# Editing a nanobody against a helical patch of a DUF1330 protein

This site on a DUF1330 domain-containing protein from Pseudomonadota mixes glutamates and arginines with alanines, a leucine and a tyrosine. A binder has to cover the nonpolar surface while accommodating charges of both signs beside it.

Target sequence: MPAYMVAEVEFIPGPALDHYRALAGAAIAAHGGTFLVRGQEKTVTEGEHRFRRVIIVAFPSLDAAERWYRSAEYAEALRASGKAMHRTLYLVDGVPP

Starting nanobody (VHH): QVQLVESGGGLAKPGGSLRLSCVATGTIDLIRIMGWYRQAPGKDRELVAEITSDGTANYADSVKGRFTISRDDAKNAVYLQMSDLKSEDTAVYYCNIFVLLRRGGVFENYDYWGQGTRVTVSS

Structure prediction before any mutation:
């Protein structure tokens, strides 16, 4: 069953963001992740929204997404993210196809 | 709360060896990266070596081939074996860990730093 990583983000331009971008895609791909939304701005339709941009990555399973987040491959990107962005990030299980 | 205890610094002659140790205490959900940084007087702190949970190590160019980093996850420890020491290696060496912790029901990522241990290389 697919699972999704959803991040709502505000990017902070600079070296930390460049570093994050150089590493994050490879780490996601290493765990079977495929970008569905790659930081595009929301079209705000209803409600209040704290962050303008959204990242959505599909993973083969919730276990795969959890392994990605805890992985050695993602660790350095994750360290950079603290200076590269403000975000909330969560994993959610999908419905069966 | 997390604390780091460093040891193994001191005085060495050029060409000599030292082994630095750092042990993390406290409740930690995952130690993602362990590493050593150094700072010489009047200079910025710089990465010496770091090692991820899968054992992949990265070294500063100035220490490649002379220094070896390792970690022991059973002891929450990181080590720096320093060989062929040079006067340029004189600095305060700081242990660093990047960890996942649960605080207030929320998992977050933090860097922790040791107090530093001094390494002096002189004739």

All structures and binding changes described here were computed predictions, not laboratory measurements. Numbering is sequential along each chain, with no antibody scheme, and residues are the binder's unless marked as the target's. Each step was made from, and compared with, the best design so far, called the reference.

## Step 1: Leu30Lys and Asn109Pro

Carrying Leu30Lys and Asn109Pro, the nanobody was predicted to bind far more weakly than the starting reference. Leu30 had rested against target Arg70, while Asn109 hydrogen-bonded to target Tyr69 and touched target Leu78. No reliable complex emerged, perhaps because lysine put like charges together or proline constrained CDR3.

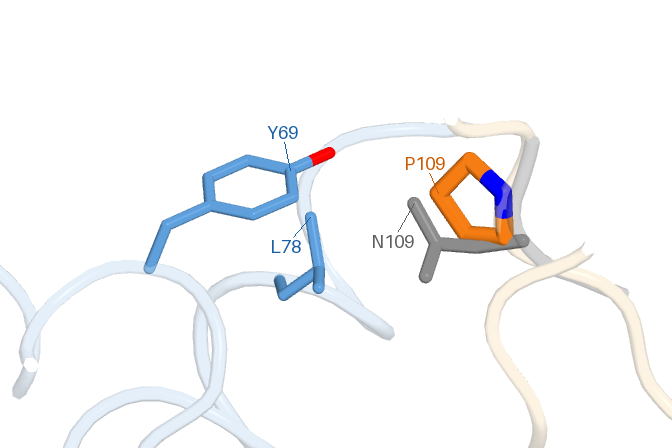
Asn109Pro beside target Tyr69 and Leu78, with the old side chain gray, the new one orange and target residues blue. The close-ups each come from a single predicted structure, whose polar contacts are dashed; the text goes by what most predictions agree on, which may be fewer bonds.

## Step 2: Leu30Phe, Arg32Gln and Asp54Gly

Swapping in Leu30Phe, Arg32Gln and Asp54Gly left a weaker predicted binder. Phe30 still met target Arg70. Gln32 joined it there, giving up arginine's hydrogen bond to the target Tyr69 backbone and its contact with target Leu78, while Gly54 only grazed target Ala72. New salt bridges elsewhere apparently did not compensate.

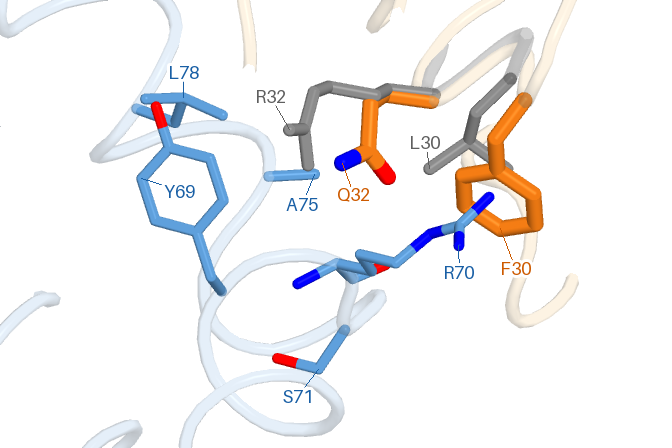
Arg32Gln and Leu30Phe near target Tyr69, Arg70 and Leu78.

## Step 3: Ile33Asn and Phe98Leu

The Ile33Asn and Phe98Leu variant's computed affinity was far below the reference's. Ile33 and Phe98 had together covered the target's Ala75, Leu78 and Arg79. The variant could not be placed confidently, possibly because a polar amide and a smaller leucine covered that patch poorly.

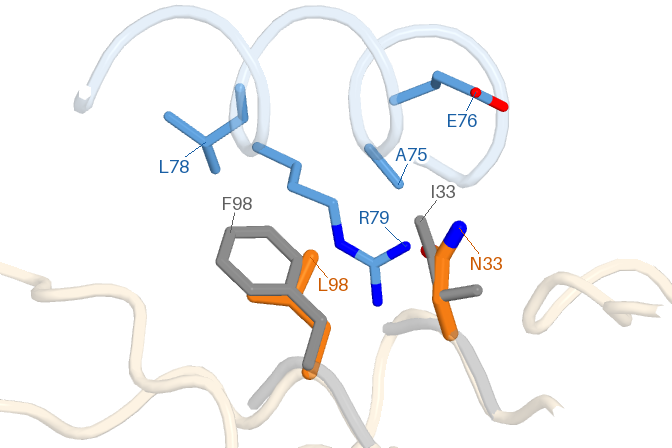
Phe98Leu and Ile33Asn overlaid on the reference pose, near target Ala75, Leu78 and Arg79.

## Step 4: Phe98Trp and Leu100Glu

Next came Phe98Trp and Leu100Glu, which greatly worsened predicted binding and left the pose uncertain. Tryptophan may have fitted badly where Phe98 met target Leu78 and Arg79. Glutamate added charge where Leu100 had brushed target Tyr69 and Arg70.

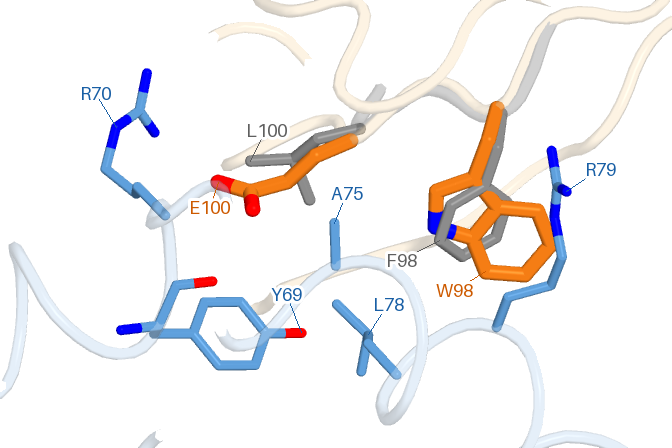
Phe98Trp and Leu100Glu overlaid on the reference pose, near target Tyr69, Arg70, Leu78 and Arg79.

## Step 5: Arg32His and Asn58Arg

For Arg32His with Asn58Arg, predicted affinity went down. Position 58, previously without a steady partner, gained a salt bridge to target Glu76. His32 lay against target Arg70, Ala75 and Leu78 but lacked the backbone hydrogen bond, a loss that may have outweighed the new bridge.

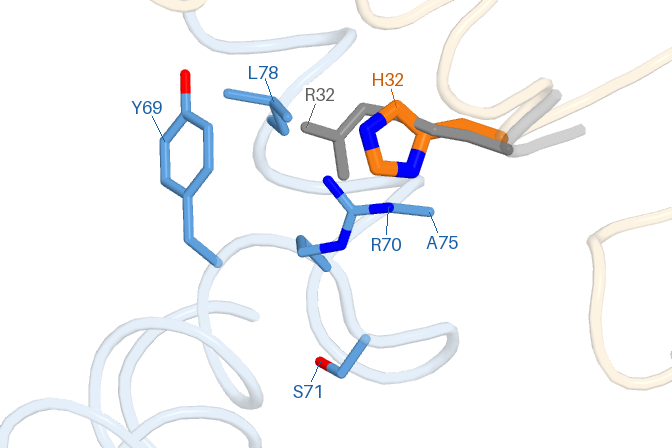
Arg32His near target Tyr69, Arg70, Ala75 and Leu78.

## Step 6: Asp54Val, Leu100Phe and Asp111Phe

With Asp54Val, Leu100Phe and Asp111Phe, the nanobody was expected to bind far less avidly. No trustworthy pose was available to explain why. Phenylalanine could not, however, reproduce Asp111's salt bridge to target Arg79, and the other edits altered side chains beside target Ala72 and Tyr69.

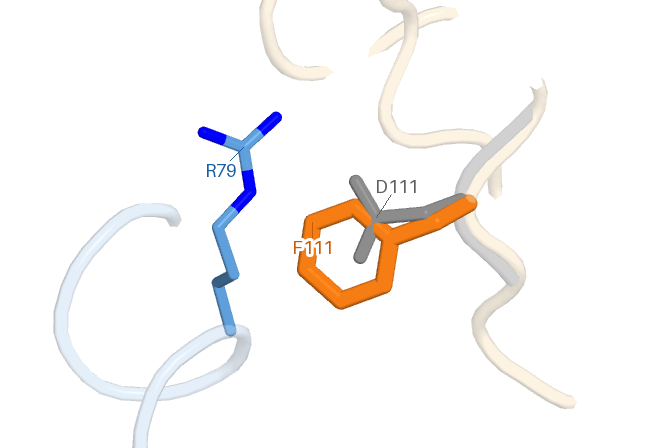
Asp111Phe overlaid on the reference pose, beside target Arg79.

## Step 7: Arg32Gly and Asn96Ile

Carrying Arg32Gly and Asn96Ile, the design was a far weaker predicted binder, with no dependable pose. Arg32 had hydrogen-bonded to the target Tyr69 backbone, and Asn96 to target Arg79. Neither replacement had a polar side chain, and glycine may also have loosened CDR1.

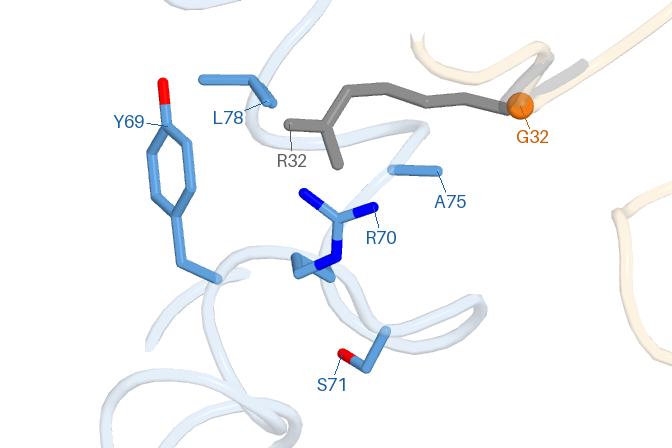
Arg32Gly overlaid on the reference pose, near target Tyr69 and Leu78.

## Step 8: Ile33Glu, Asn96Gln and Ile97His

Introducing Ile33Glu, Asn96Gln and Ile97His left predicted binding far weaker and the complex unresolved. All three original residues had bordered target Arg79, Ile97 only lightly. Glutamate can pair with arginine, but here it replaced hydrocarbon over target Ala75, where burying a charge could be costly.

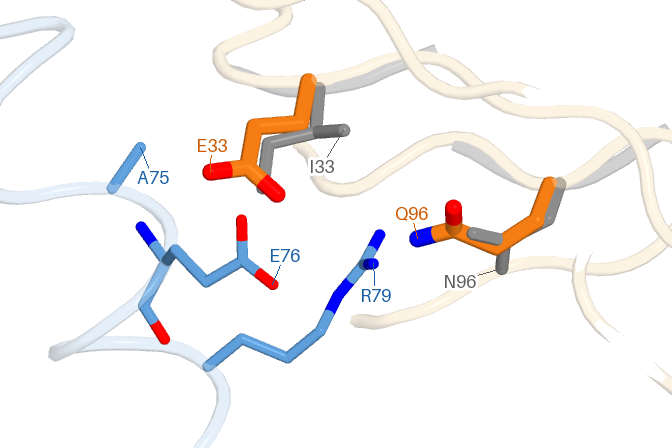
Ile33Glu and Asn96Gln overlaid on the reference pose, near target Ala75, Glu76 and Arg79.

## Step 9: Ser53Glu, Asn96Thr and Asn109Tyr

The Ser53Glu, Asn96Thr and Asn109Tyr variant's modelled affinity was far lower. Thr96 preserved the hydrogen bond to target Arg79, and Glu53 merely skimmed target Arg70. Tyr109 still touched target Leu78 but lost the bond to target Tyr69. That loss, along with rearranged contacts at Leu30 and Arg32, may have contributed.

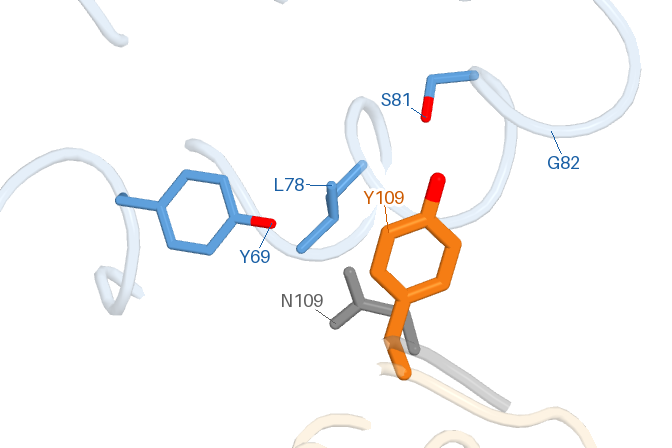
Asn109Tyr near target Tyr69 and Leu78.

## Step 10: Ile33Leu and Asp54Leu

Then came Ile33Leu and Asp54Leu, which sharply worsened predicted binding and gave no credible pose. Leucine branches differently from isoleucine, so shape may have mattered against target Ala75 and Arg79. Losing the polar Asp54 beside target Ala72 was an equally possible cause.

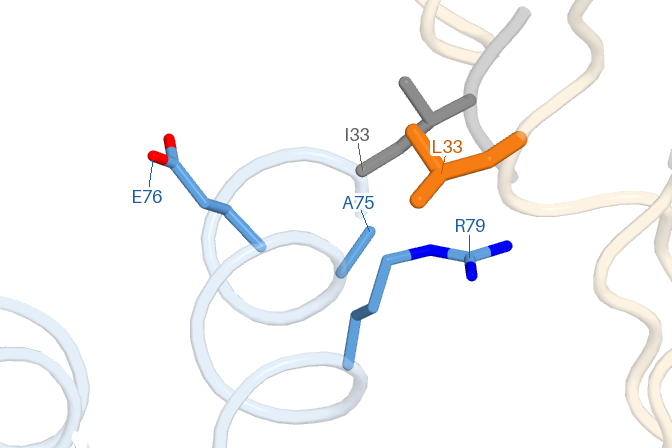
Ile33Leu near target Ala75, Glu76 and Arg79.

## Step 11: Arg32Ile and Asn109Ile

For Arg32Ile with Asn109Ile, computed affinity fell steeply, and the binder's placement was uncertain. Both original residues had hydrogen-bonded to target Tyr69 and touched target Leu78. Removing both polar groups may have left that region unanchored.

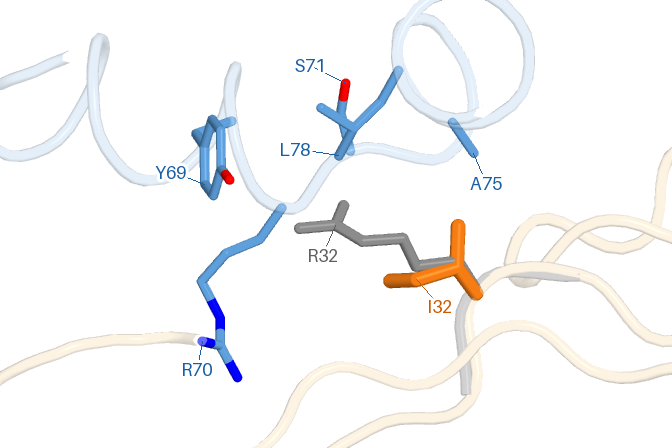
Arg32Ile overlaid on the reference pose, near target Tyr69 and Leu78.

## Step 12: Arg32Leu and Arg102Lys

With Arg32Leu and Arg102Lys, the nanobody was predicted to bind more avidly, and it became the reference. Leu32 settled on target Ala75, a natural nonpolar partner. Lys102 formed a salt bridge to target Glu66, whereas Arg102 had made no steady contact.

Ile33, Leu100 and Phe107 gained contacts with target Glu76, Arg70 and Tyr69, respectively. Both hydrogen bonds to target Tyr69 disappeared, so they were evidently dispensable in this arrangement. Neither edit could be credited alone.

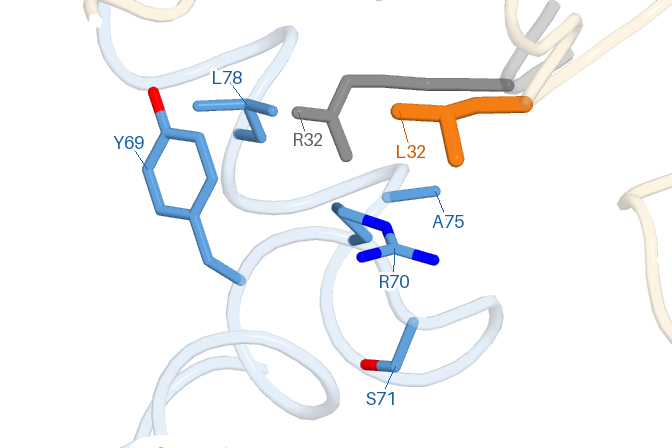
Arg32Leu near target Tyr69, Ala75 and Leu78.

## Step 13: Thr52Leu, Asp54Asn and Asn58Lys

Carrying Thr52Leu, Asp54Asn and Asn58Lys, the design was a stronger predicted binder, and all three CDR2 edits were kept. Leu52 pressed on target Ala72, which threonine had scarcely reached, and Asn54 kept its own contact there. Lys58 bridged to target Glu76. Fuller packing and a more positive loop plausibly suited this acidic stretch.

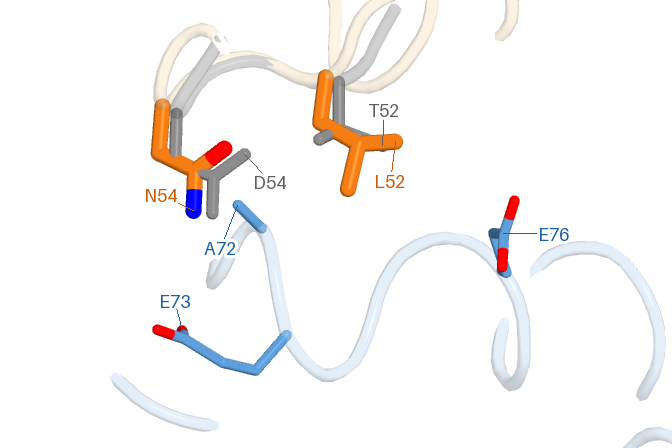
Asp54Asn and Thr52Leu near target Ala72, Glu73 and Glu76.

## Step 14: Ile33Trp and Lys58Tyr

Swapping in Ile33Trp and Lys58Tyr left predicted binding far weaker than the new reference's. Trp33 touched target Glu76 but lost target Ala75 and Arg79, and Tyr58 gave up the salt bridge. Leu52 also left target Ala72, suggesting that the added bulk disturbed the fit.

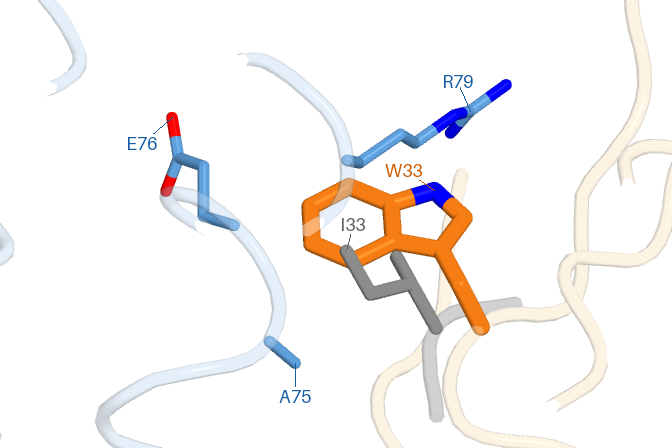
Ile33Trp near target Ala75, Glu76 and Arg79.

## Step 15: Leu32Ile, Phe98Trp and Phe107Met

The Leu32Ile, Phe98Trp and Phe107Met variant's expected affinity was far lower. Ile32 and Met107 retained their predecessors' partners. Trp98 lost target Leu78, and Asp111 lost its bridge to target Arg79, hinting at a poorer fit around position 98.

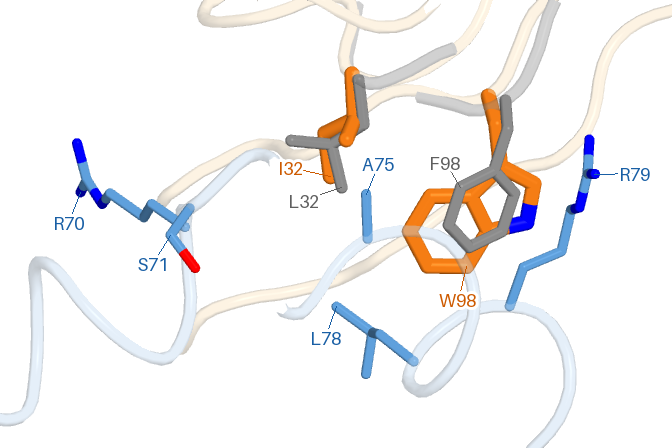
Leu32Ile and Phe98Trp near target Ala75, Leu78 and Arg79.

## Step 16: Ile33His, Glu50Tyr and Phe107Tyr

Next were Ile33His, Glu50Tyr and Phe107Tyr, which greatly worsened predicted binding. His33 added a hydrogen bond to target Arg79, and Tyr107 added bonds to target Glu66 and Arg70. Tyr50 replaced a like-charge approach to target Glu76 with a hydrogen bond, but forfeited the salt bridge to target Arg79. These mostly favorable contacts did not explain the drop, though the lost bridge or a buried histidine might.

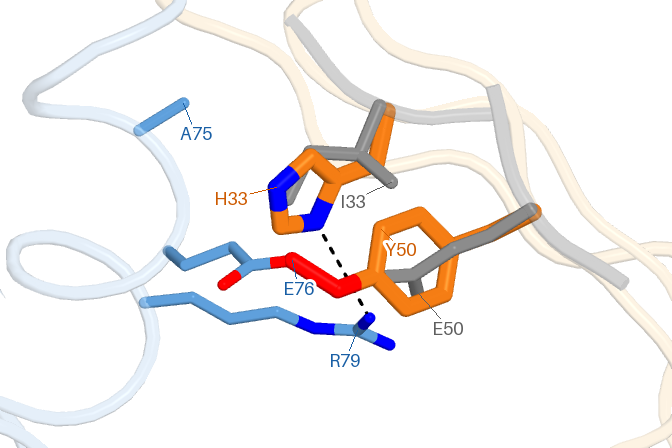
Ile33His and Glu50Tyr near target Ala75, Glu76 and Arg79.

## Step 17: Phe107Tyr and Asp111Gln

For Phe107Tyr with Asp111Gln, predicted affinity went up, making this the reference. Tyr107 kept the ring's packing on target Tyr69 and Arg70 and hydrogen-bonded to target Glu66 and Arg70. Lys102 regained its bridge to target Glu66, which had lapsed.

Gln111 touched target Arg79 without a salt bridge, and Asn96 lost its hydrogen bond there. The gains around target Glu66 may have outweighed these losses. The result also suggested that step 16 had suffered from its other edits.

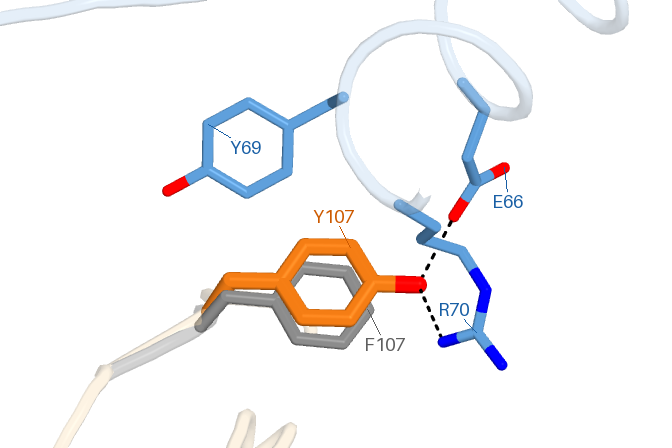
Phe107Tyr near target Glu66, Tyr69 and Arg70.

## Step 18: Lys58Arg and Tyr107Lys

With Lys58Arg and Tyr107Lys, the nanobody was predicted to bind far less avidly, and no convincing complex emerged. Arg58 had managed to pair with target Glu76 in step 5. Lys107 was therefore the likelier, though unproven, cause, since it removed the ring and hydroxyl and put positive charge beside target Arg70.

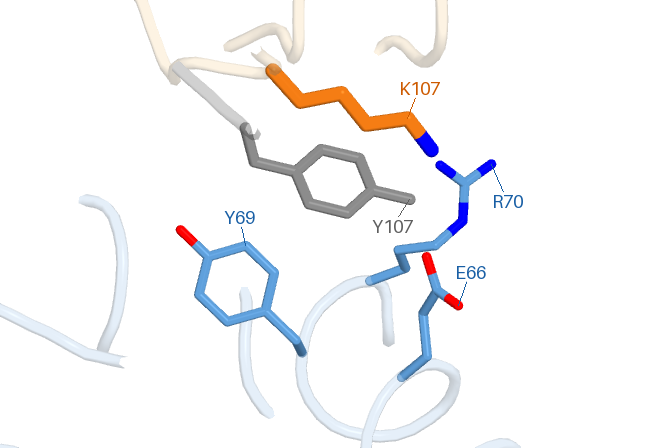
Tyr107Lys overlaid on the reference pose, near target Glu66, Tyr69 and Arg70.

## The resulting design

The best design came from step 17 and carried Arg32Leu, Thr52Leu, Asp54Asn, Asn58Lys, Arg102Lys, Phe107Tyr and Asp111Gln. It was predicted to bind far better than the start, with a confidently modelled interface.

Final sequence: QVQLVESGGGLAKPGGSLRLSCVATGTIDLILIMGWYRQAPGKDRELVAEILSNGTAKYADSVKGRFTISRDDAKNAVYLQMSDLKSEDTAVYYCNIFVLLKRGGVYENYQYWGQGTRVTVSS

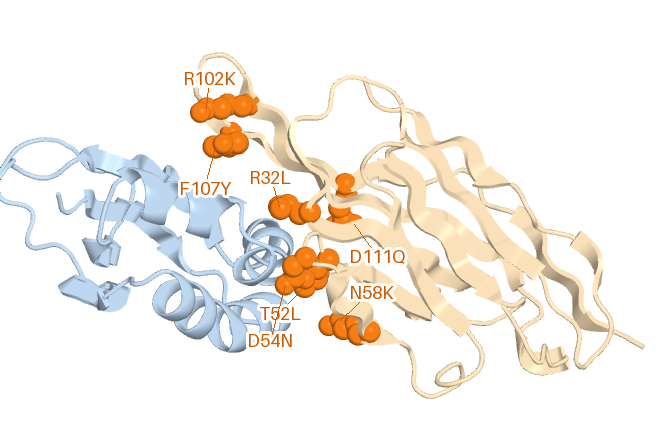
The whole final complex, with the target pale blue, the binder pale orange and side chains that differ from the start as orange spheres.

## What this target wants from a binder

The predictions favored a nonpolar center, with Leu32 and Ile33 on target Ala75, Phe98 on target Leu78 and Arg79, Leu52 on target Ala72, and Leu30 and Leu100 against target Arg70. Around it, they favored Lys58 and Lys102 opposite target Glu76 and Glu66, Glu50 opposite target Arg79, and a tyrosine at 107 that both packed and hydrogen-bonded. Neutral amides served at 54 and 111.

They argued against replacing Ile33 or Phe98, since every variant that did so fared far worse, as did those placing lysine at 30 or 107, beside target Arg70. Extra hydrogen bonds or salt bridges did not guarantee a gain. Because edits always came in groups, these preferences for individual positions remained inferences.